# Mutating a nanobody against a Lysobacter DUF952 protein

The target is a DUF952 domain-containing protein from Lysobacter, possibly just one domain of it. Its site centers on Asn47 to Glu54, flanked by Glu12, Pro26 to Ser31, Gly78 to Phe81, Leu110 and Pro111. All structures and binding effects described here are computed, not measured.

Target sequence: MDNLFRVISAAELALATASGLVPRCPSDERSNCVHLNHRIDVETVANLYFTPDEAPVVLEIRRSDIEEGLAFAPPTEGKPFGQVTLARPNILLTSVVAVHPLDVVQFNSLPTFKFAAGA

Starting nanobody, the initial lead: QVQLVESGGGLVRTGGSLRLSCAASGSTFGDYKFKWYRQAPGLQREWIATITPRGGVSYASSVEGRFTGSRENEETVYLYLNNLEPEDTAVYYCEVLDLDTFETYWGQGTQVTVSS

Predicted structure:
Amino acid sequence: MDNLFRVISAAELALATASGLVPRCPSDERSNCVHLNHRIDVETVANLYFTPDEAPVVLEIRRSDIEEGLAFAPPTEGKPFGQVTLARPNILLTSVVAVHPLDVVQFNSLPTFKFAAGA
Amino acid sequence: QVQLVESGGGLVRTGGSLRLSCAASGSTFGDYKFKWYRQAPGLQREWIATITPRGGVSYASSVEGRFTGSRENEETVYLYLNNLEPEDTAVYYCEVLDLDTFETYWGQGTQVTVSS
């Protein structure tokens, strides 16, 4: 059973460290759920929503802590990644099993995130 | 469905400053990622800055330290151009990505001219 992932900013990680809760993003608030990602979509999501100034990291979430309330949907037209949602207000920081870095490279003169394969 | 208005360009002397603005409207949630590009005559369009929904900003090395991007609100961003040089002369374009639909829109461009 594969763990799930979430990209957050350094500022969000600091808030999580202080509160014990991974903060909700605007998308979570609009949908009243927590958004998560499959590993294969992490790089896409990082590049869609973040820039290097925000120093984002990748949280790996223990699936067994969140099994109840998970919902999965395939990508819809126009959405470049599959949807994973959790019917909870927040994820506990204690459910985070690892915090992974993102590499920054230049691609077509743009800073671009890479998520290490096989990690 | 998203409309984009750029403004703030003009003629300025070397060492001068300008503020460009880009305003987007038409999305239900106003969840936008903005990028600034510029294009000088005879050159390819050059990325210069990205501004995220959270207000994070990244810059091309050619402008870092001289240009400052900021987010006024969900729909409006600024680009402050400081310590301008003749090589900064270009049409400056705003690109917006609607993070609800994942569609991209471009503004008409605003001319910046830096005289010696």
């Amino acid at each position: 059973m594969d763990n799930l992932f979430r990209v957050i900013s350094a500022a969000e990680l600091a808030l999580a460290t202080a509160s014990g809760l991974v903060p909700r993003c605007p998308s979570d608030e609009r949908s009243n759920c927590v958004h998560l990602n499959h590993r294969i979509d992490v790089e896409t999501v990082a590049n869609l929503y973040f820039t290097p100034d925000e120093a984002p990291v990748v949280l790996e979430i223990r699936r067994s802590d969140i099994e109840e309330g998970l919902a999965f949907a395939p990508p819809t037209e126009g959405k470049p990644f599959g949807q994973v949602t959790l019917a909870r207000p927040n994820i506990l920081l204690t459910s985070v099993v690892a915090v992974h870095p993102l590499d920054v490279v230049q691609f077509n003169s743009l800073p671009t995130f890479k998520f290490a394969a096989g990690a | 469905q998203v409309q984009l208005v750029e403004s703030g360009g003009g003629l300025v002397r070397t060492g001068g400053s300008l503020r460009l603005s880009c305003a987007a409207s038409g999305s239900t949630f106003g969840d936008y990622k903005f990028k600034w590009y510029r294009q000088a005559p005879g050159l390819q369009r050059e990325w210069i800055a990205t501004i995220t929904p959270r207000g994070g900003v990244s810059y091309a090395s050619s402008v870092e330290g001289r240009f400052t991007g900021s987010r006024e609100n969900e729909e409006t961003v600024y680009l402050y151009l400081n310590n301008l040089e003749p090589e900064d002369t270009a049409v400056y374009y705003c690109e917006v990505l609607d993070l609800d639909t994942f569609e991209t829109y471009w503004g008409q461009g605003t001319q910046v001219t830096v005289s010696s």

Numbering runs sequentially along each chain, without an antibody scheme. Mutations are always in the binder, and each round is compared with the current lead.

## Round 1

Problem: What does K33R/V57T, in CDR1 and CDR2, do?

Solution: Predicted binding is about unchanged, so the lead stays. Binder Lys33 hydrogen-bonds to the backbone of target Asn47 and Leu48, which arginine only grazes. The new threonine adds a hydrogen bond to target Asp53, while binder Ser58 loses its bonds. Gains and losses may cancel.

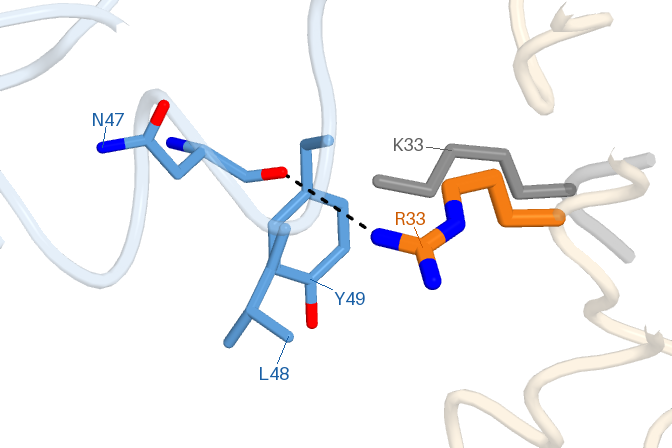
K33R near target Asn47, Leu48 and Tyr49, with the old side chain gray, the new one orange and target residues blue. Each close-up shows one of several predicted models, with close polar atoms joined by dashes; the text counts only contacts that most of the models share.

## Round 2

Problem: How does R54E/G56A fare in CDR2?

Solution: It is strongly disfavored by the calculation and dropped. No reliable binding pose emerges. Binder Arg54 normally forms a salt bridge with target Glu12 and lies against target Phe50 and Glu54. Glutamate could be repelled here, though replacing the binder's glycine may also matter.

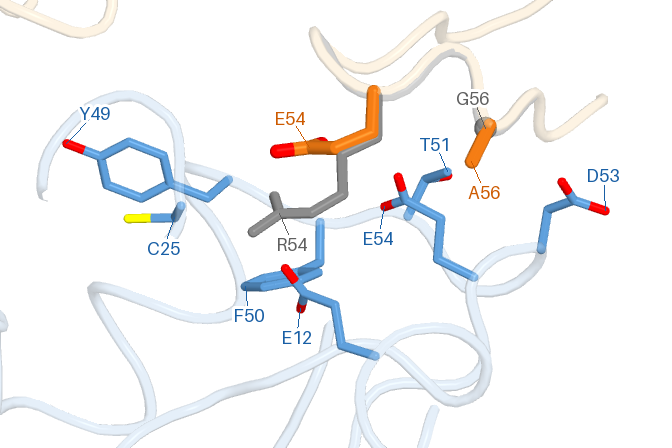
R54E/G56A laid onto the earlier pose, near target Glu12, Phe50 and Glu54.

## Round 3

Problem: What follows from G30L/S58A, in CDR1 and CDR2?

Solution: The variant is predicted to bind worse and is set aside. Binder position 30 makes no lasting contact either way. Alanine still rests on target Thr51 but lacks serine's hydroxyl, and hydrogen bonds to target Thr51 and the Asp53 backbone vanish, a plausible cost.

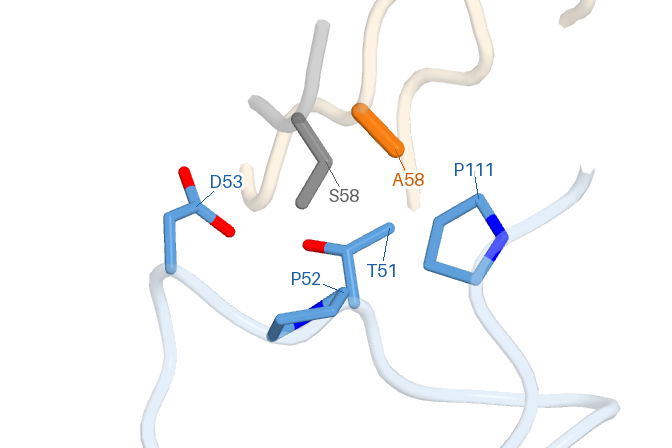
S58A beside target Thr51, Pro52 and Asp53.

## Round 4

Problem: How does D31Y/R54V, in CDR1 and CDR2, compare?

Solution: It underperforms in silico, leaving the lead in place. Tyrosine trades binder Asp31's salt bridge with target Arg30 for packing on target Pro26 and Tyr49. Valine loses the bridge to target Glu12 and hardly reaches the surface. Either lost charge pair could contribute.

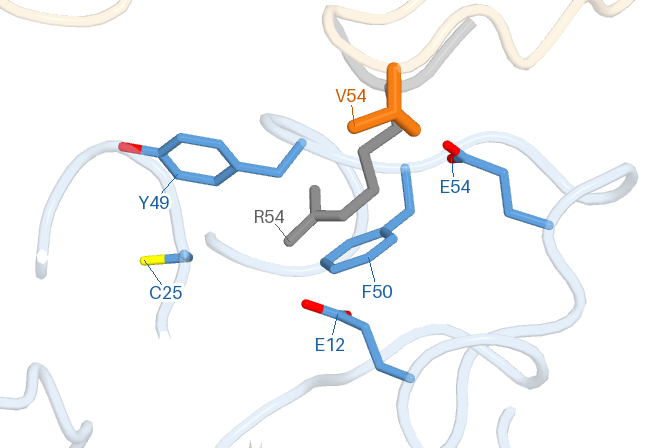
R54V near target Glu12, Phe50 and Glu54.

## Round 5

Problem: What happens with T52K/G56Q in CDR2?

Solution: This is expected to be a much weaker binder and is discarded. Its pose is too uncertain to read. The lead's Thr52 fits against target Phe50 and Thr51 and hydrogen-bonds to target Glu54, so longer side chains may crowd this area.

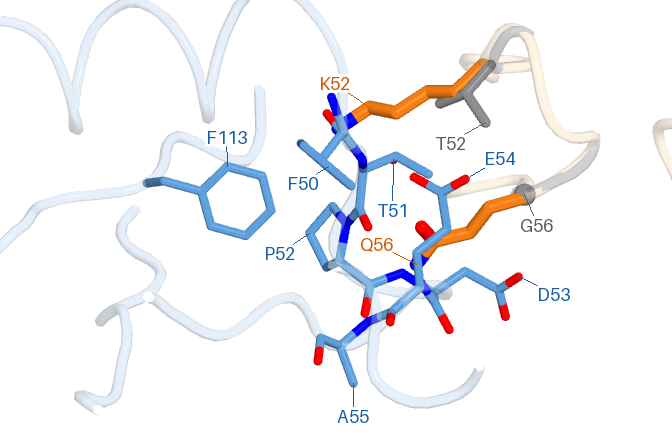
T52K/G56Q laid onto the earlier pose, near target Phe50, Thr51 and Glu54.

## Round 6

Problem: What does G56N do alone in CDR2?

Solution: It is expected to hurt greatly and is not kept. Binder Gly56 only skims the target, whereas asparagine presses on target Glu54. That glutamate gains a salt bridge with binder Arg54 but loses its hydrogen bond to binder Thr52. The loop probably needs glycine's small size or backbone freedom.

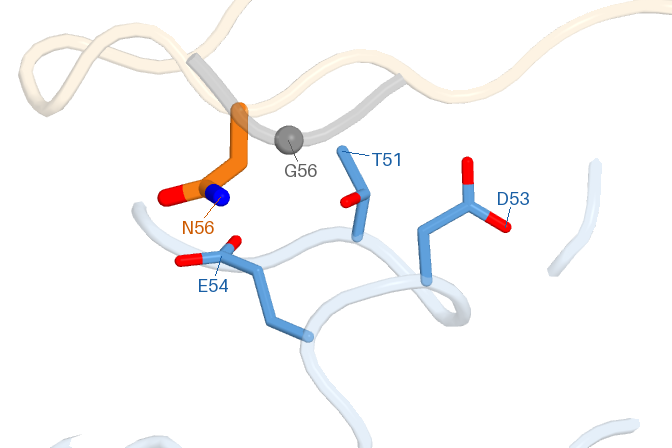
G56N beside target Thr51, Asp53 and Glu54.

## Round 7

Problem: How does F29W/D31I fare in CDR1?

Solution: It is favored by the calculation and becomes the current lead. Tryptophan, like phenylalanine, lies against target Arg30. Isoleucine gives up aspartate's salt bridge to pack on target Pro26 and Arg30, and binder Gly56 gains a backbone hydrogen bond to target Glu54. Covering proline's ring and arginine's nonpolar stem may outweigh an exposed charge pair, though neither mutation is isolated.

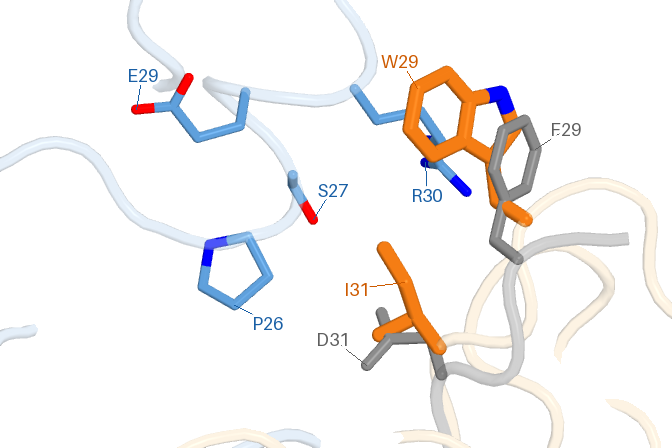
F29W/D31I beside target Pro26, Ser27 and Arg30.

## Round 8

Problem: What comes of V57A/L99I, in CDR2 and CDR3?

Solution: The pair is predicted to bind far worse, and the lead holds. Alanine keeps the backbone bond to target Asp53, but binder Gly56 and Ser58 lose their hydrogen bonds. Isoleucine, branching nearer the backbone than leucine, retains target Tyr49 but loses Leu48. Either change could be responsible.

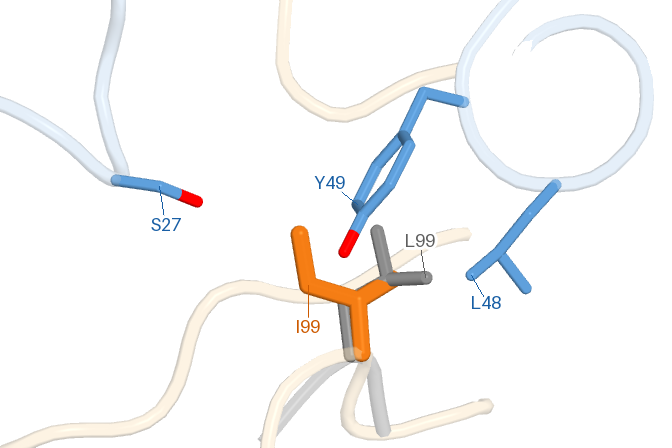
L99I near target Ser27, Leu48 and Tyr49.

## Round 9

Problem: How does K33M/T101A, in CDR1 and CDR3, compare?

Solution: It underperforms badly in silico and is dropped. Methionine packs on target Tyr49 but cannot replace lysine's hydrogen bonds to the target's Asn47 and Leu48 backbone. Alanine loses only a faint touch on target Gly78, making lysine's removal the likelier cause.

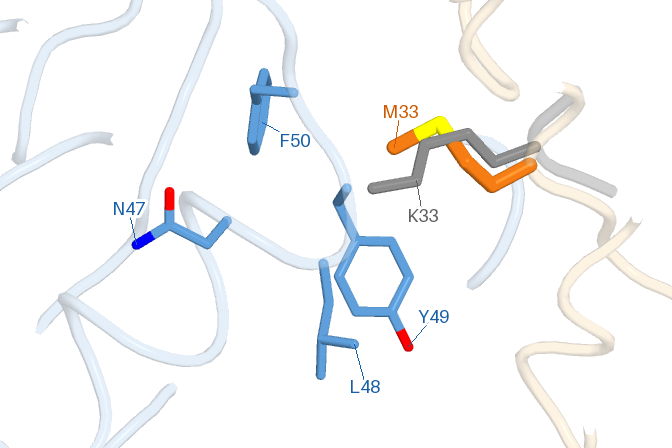
K33M beside target Asn47, Leu48 and Tyr49.

## Round 10

Problem: What does T28E/K33R do in CDR1?

Solution: It is expected to be a stronger binder and takes the lead. Arginine this time keeps both backbone bonds to target Asn47 and Leu48, and binder Thr52 gains contact with target Tyr49. Like the threonine it replaces, binder Glu28 has no steady partner. The contacts do not clearly explain the gain.

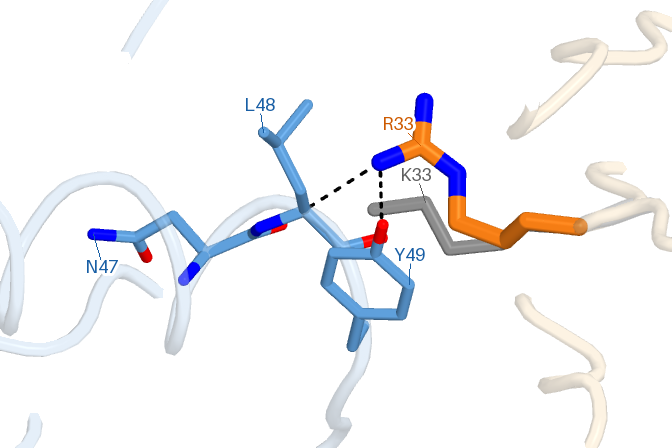
K33R beside target Asn47, Leu48 and Tyr49.

## Round 11

Problem: What is the effect of T52S in CDR2?

Solution: It outperforms the current lead in silico and replaces it. Serine, one methyl group smaller, touches fewer residues but keeps target Phe50 and the hydrogen bond to target Glu54. Binder Pro53 now meets target Tyr49, and binder Val57 adds a backbone bond to target Thr51. The loop may settle more comfortably, although binder Arg33 and Gly56 lose their hydrogen bonds.

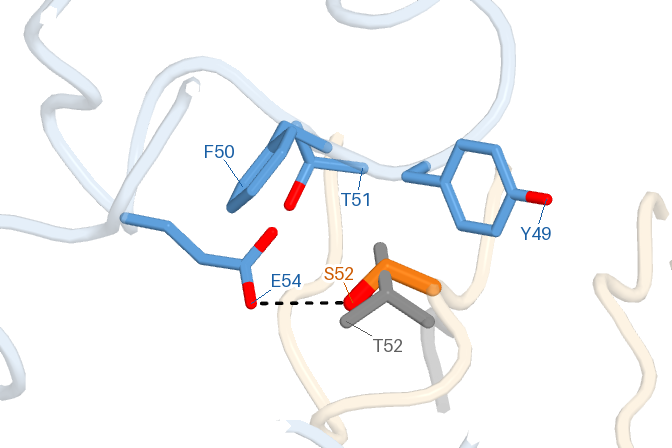
T52S beside target Tyr49, Phe50, Thr51 and Glu54.

## Round 12

Problem: How does E28R/S58T, in CDR1 and CDR2, fare?

Solution: The calculation finds little difference, so the lead stays. Arginine loses a backbone hydrogen bond that the lead's Glu28 now makes with target Arg30. Threonine keeps a hydroxyl and extends serine's packing from target Thr51 to Pro52 and Pro111, perhaps compensating.

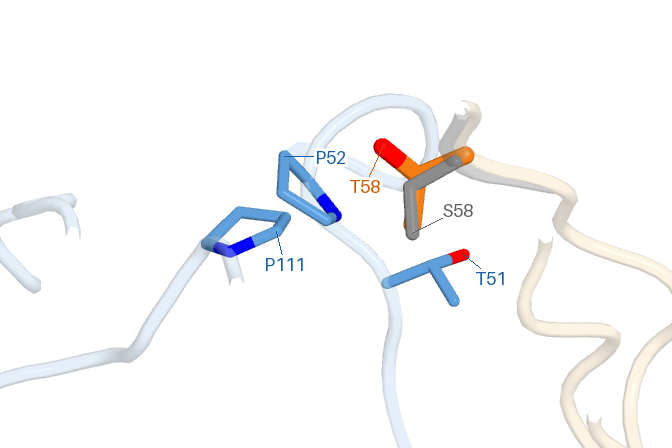
S58T beside target Thr51, Pro52 and Pro111.

## Round 13

Problem: What follows from S52Y in CDR2?

Solution: It is heavily disfavored by the calculation and set aside. Tyrosine reaches target Leu48, Tyr49 and Thr51 but forfeits serine's contact with target Phe50 and bond to target Glu54. Binder Ile31 and Thr50 also lose packing, suggesting that the ring displaces its neighbors.

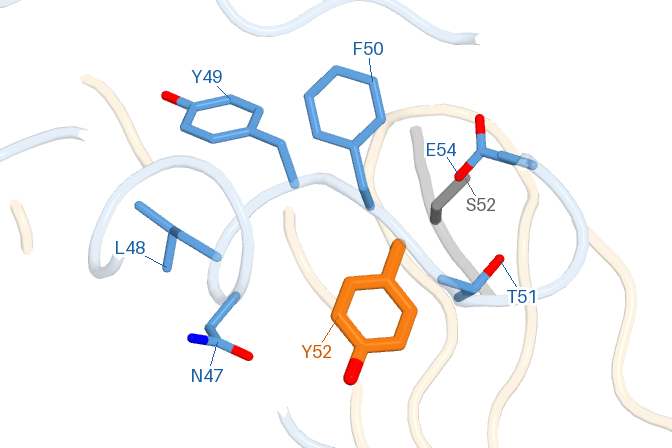
S52Y near target Leu48, Tyr49, Thr51 and Glu54.

## Round 14

Problem: What does I31L/R33G do in CDR1?

Solution: It is expected to hurt and is not carried forward. Leucine preserves isoleucine's packing on target Pro26 and Arg30, while glycine removes arginine's light contact with target Asn47 and Leu48. Lost charge or added flexibility might matter, but the contacts explain little.

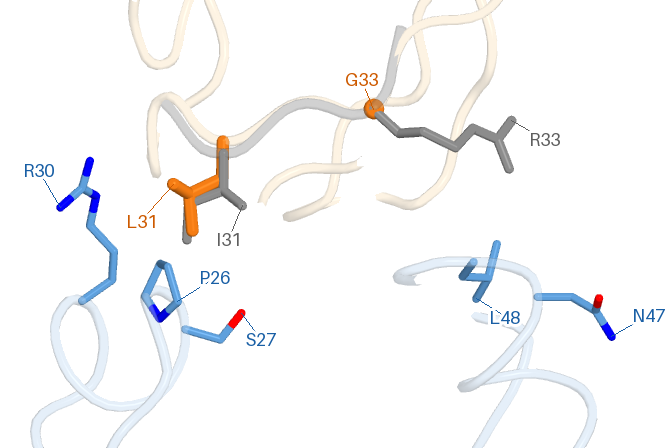
I31L/R33G near target Pro26, Arg30, Asn47 and Leu48.

## Round 15

Problem: How does T50G/R54V compare in CDR2?

Solution: A weaker binder is expected, so the lead remains. Glycine gives up most of threonine's contact with target Thr51. Valine touches target Pro26 but abandons arginine's salt bridge with target Glu12 and packing on target Phe50 and Glu54. Both losses may count.

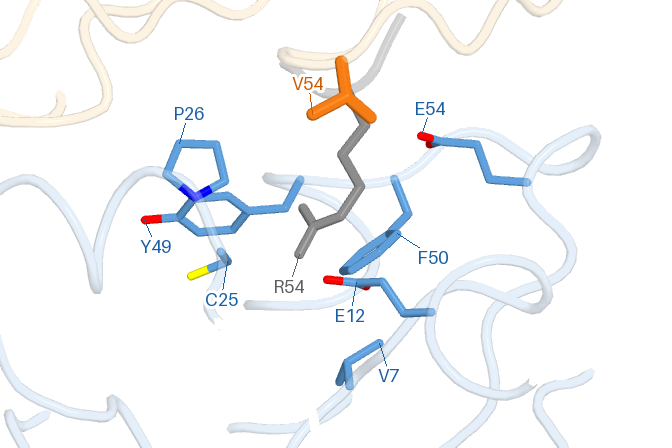
R54V near target Glu12, Pro26, Phe50 and Glu54.

## Round 16

Problem: What happens with L99M in CDR3?

Solution: It performs about equally in silico and is not adopted. Flexible methionine keeps leucine's contact with target Tyr49 and adds target Leu48. Binder Glu74 gains a salt bridge with target Arg30, while binder Arg54 loses packing on target Glu54. Either nonpolar side chain seems adequate.

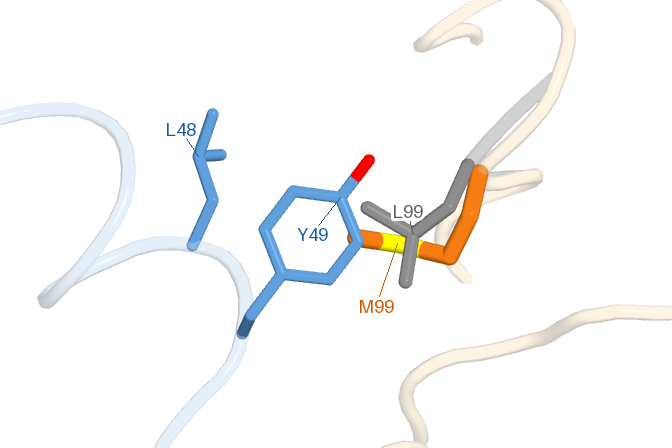
L99M beside target Leu48 and Tyr49.

## What this target wants

The best design is the lead from round 11, carrying T28E/F29W/D31I/K33R/T52S. It is predicted to bind far better than the start, with a confidently modelled interface.

Final sequence: QVQLVESGGGLVRTGGSLRLSCAASGSEWGIYRFKWYRQAPGLQREWIATISPRGGVSYASSVEGRFTGSRENEETVYLYLNNLEPEDTAVYYCEVLDLDTFETYWGQGTQVTVSS

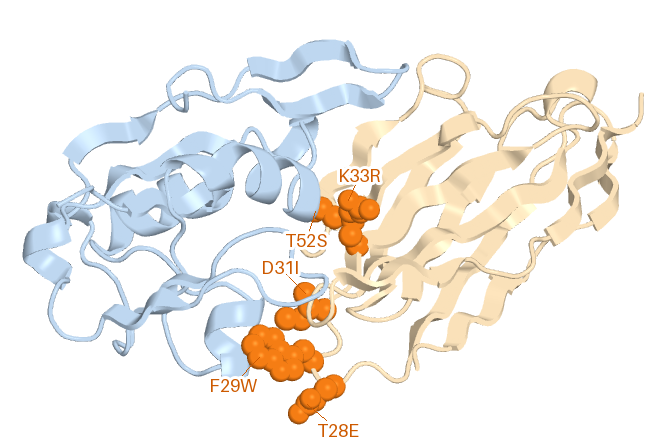
The final complex, with the target pale blue, the binder pale orange and side chains differing from the start as orange spheres.

In CDR2, the predictions favor a small hydroxyl side chain at binder position 52 facing target Glu54, glycine at 56, and arginine at 54 reaching target Glu12. Serine or threonine suits binder position 58, against target Thr51.

Around this loop they favor nonpolar packing: binder Trp29 and Ile31 over the target's Pro26 to Ser31 stretch, and leucine or methionine at 99 on target Tyr49. Binder Phe102 covers target Leu48 and Lys79 to Phe81, and framework Trp47 covers target Leu110 and Pro111, though neither is varied here.

The calculations argue against bulk at binder position 52 and against replacing Gly56. With less certainty, since those mutations come in pairs, they also discourage removing the positive charge at binder position 33 or 54.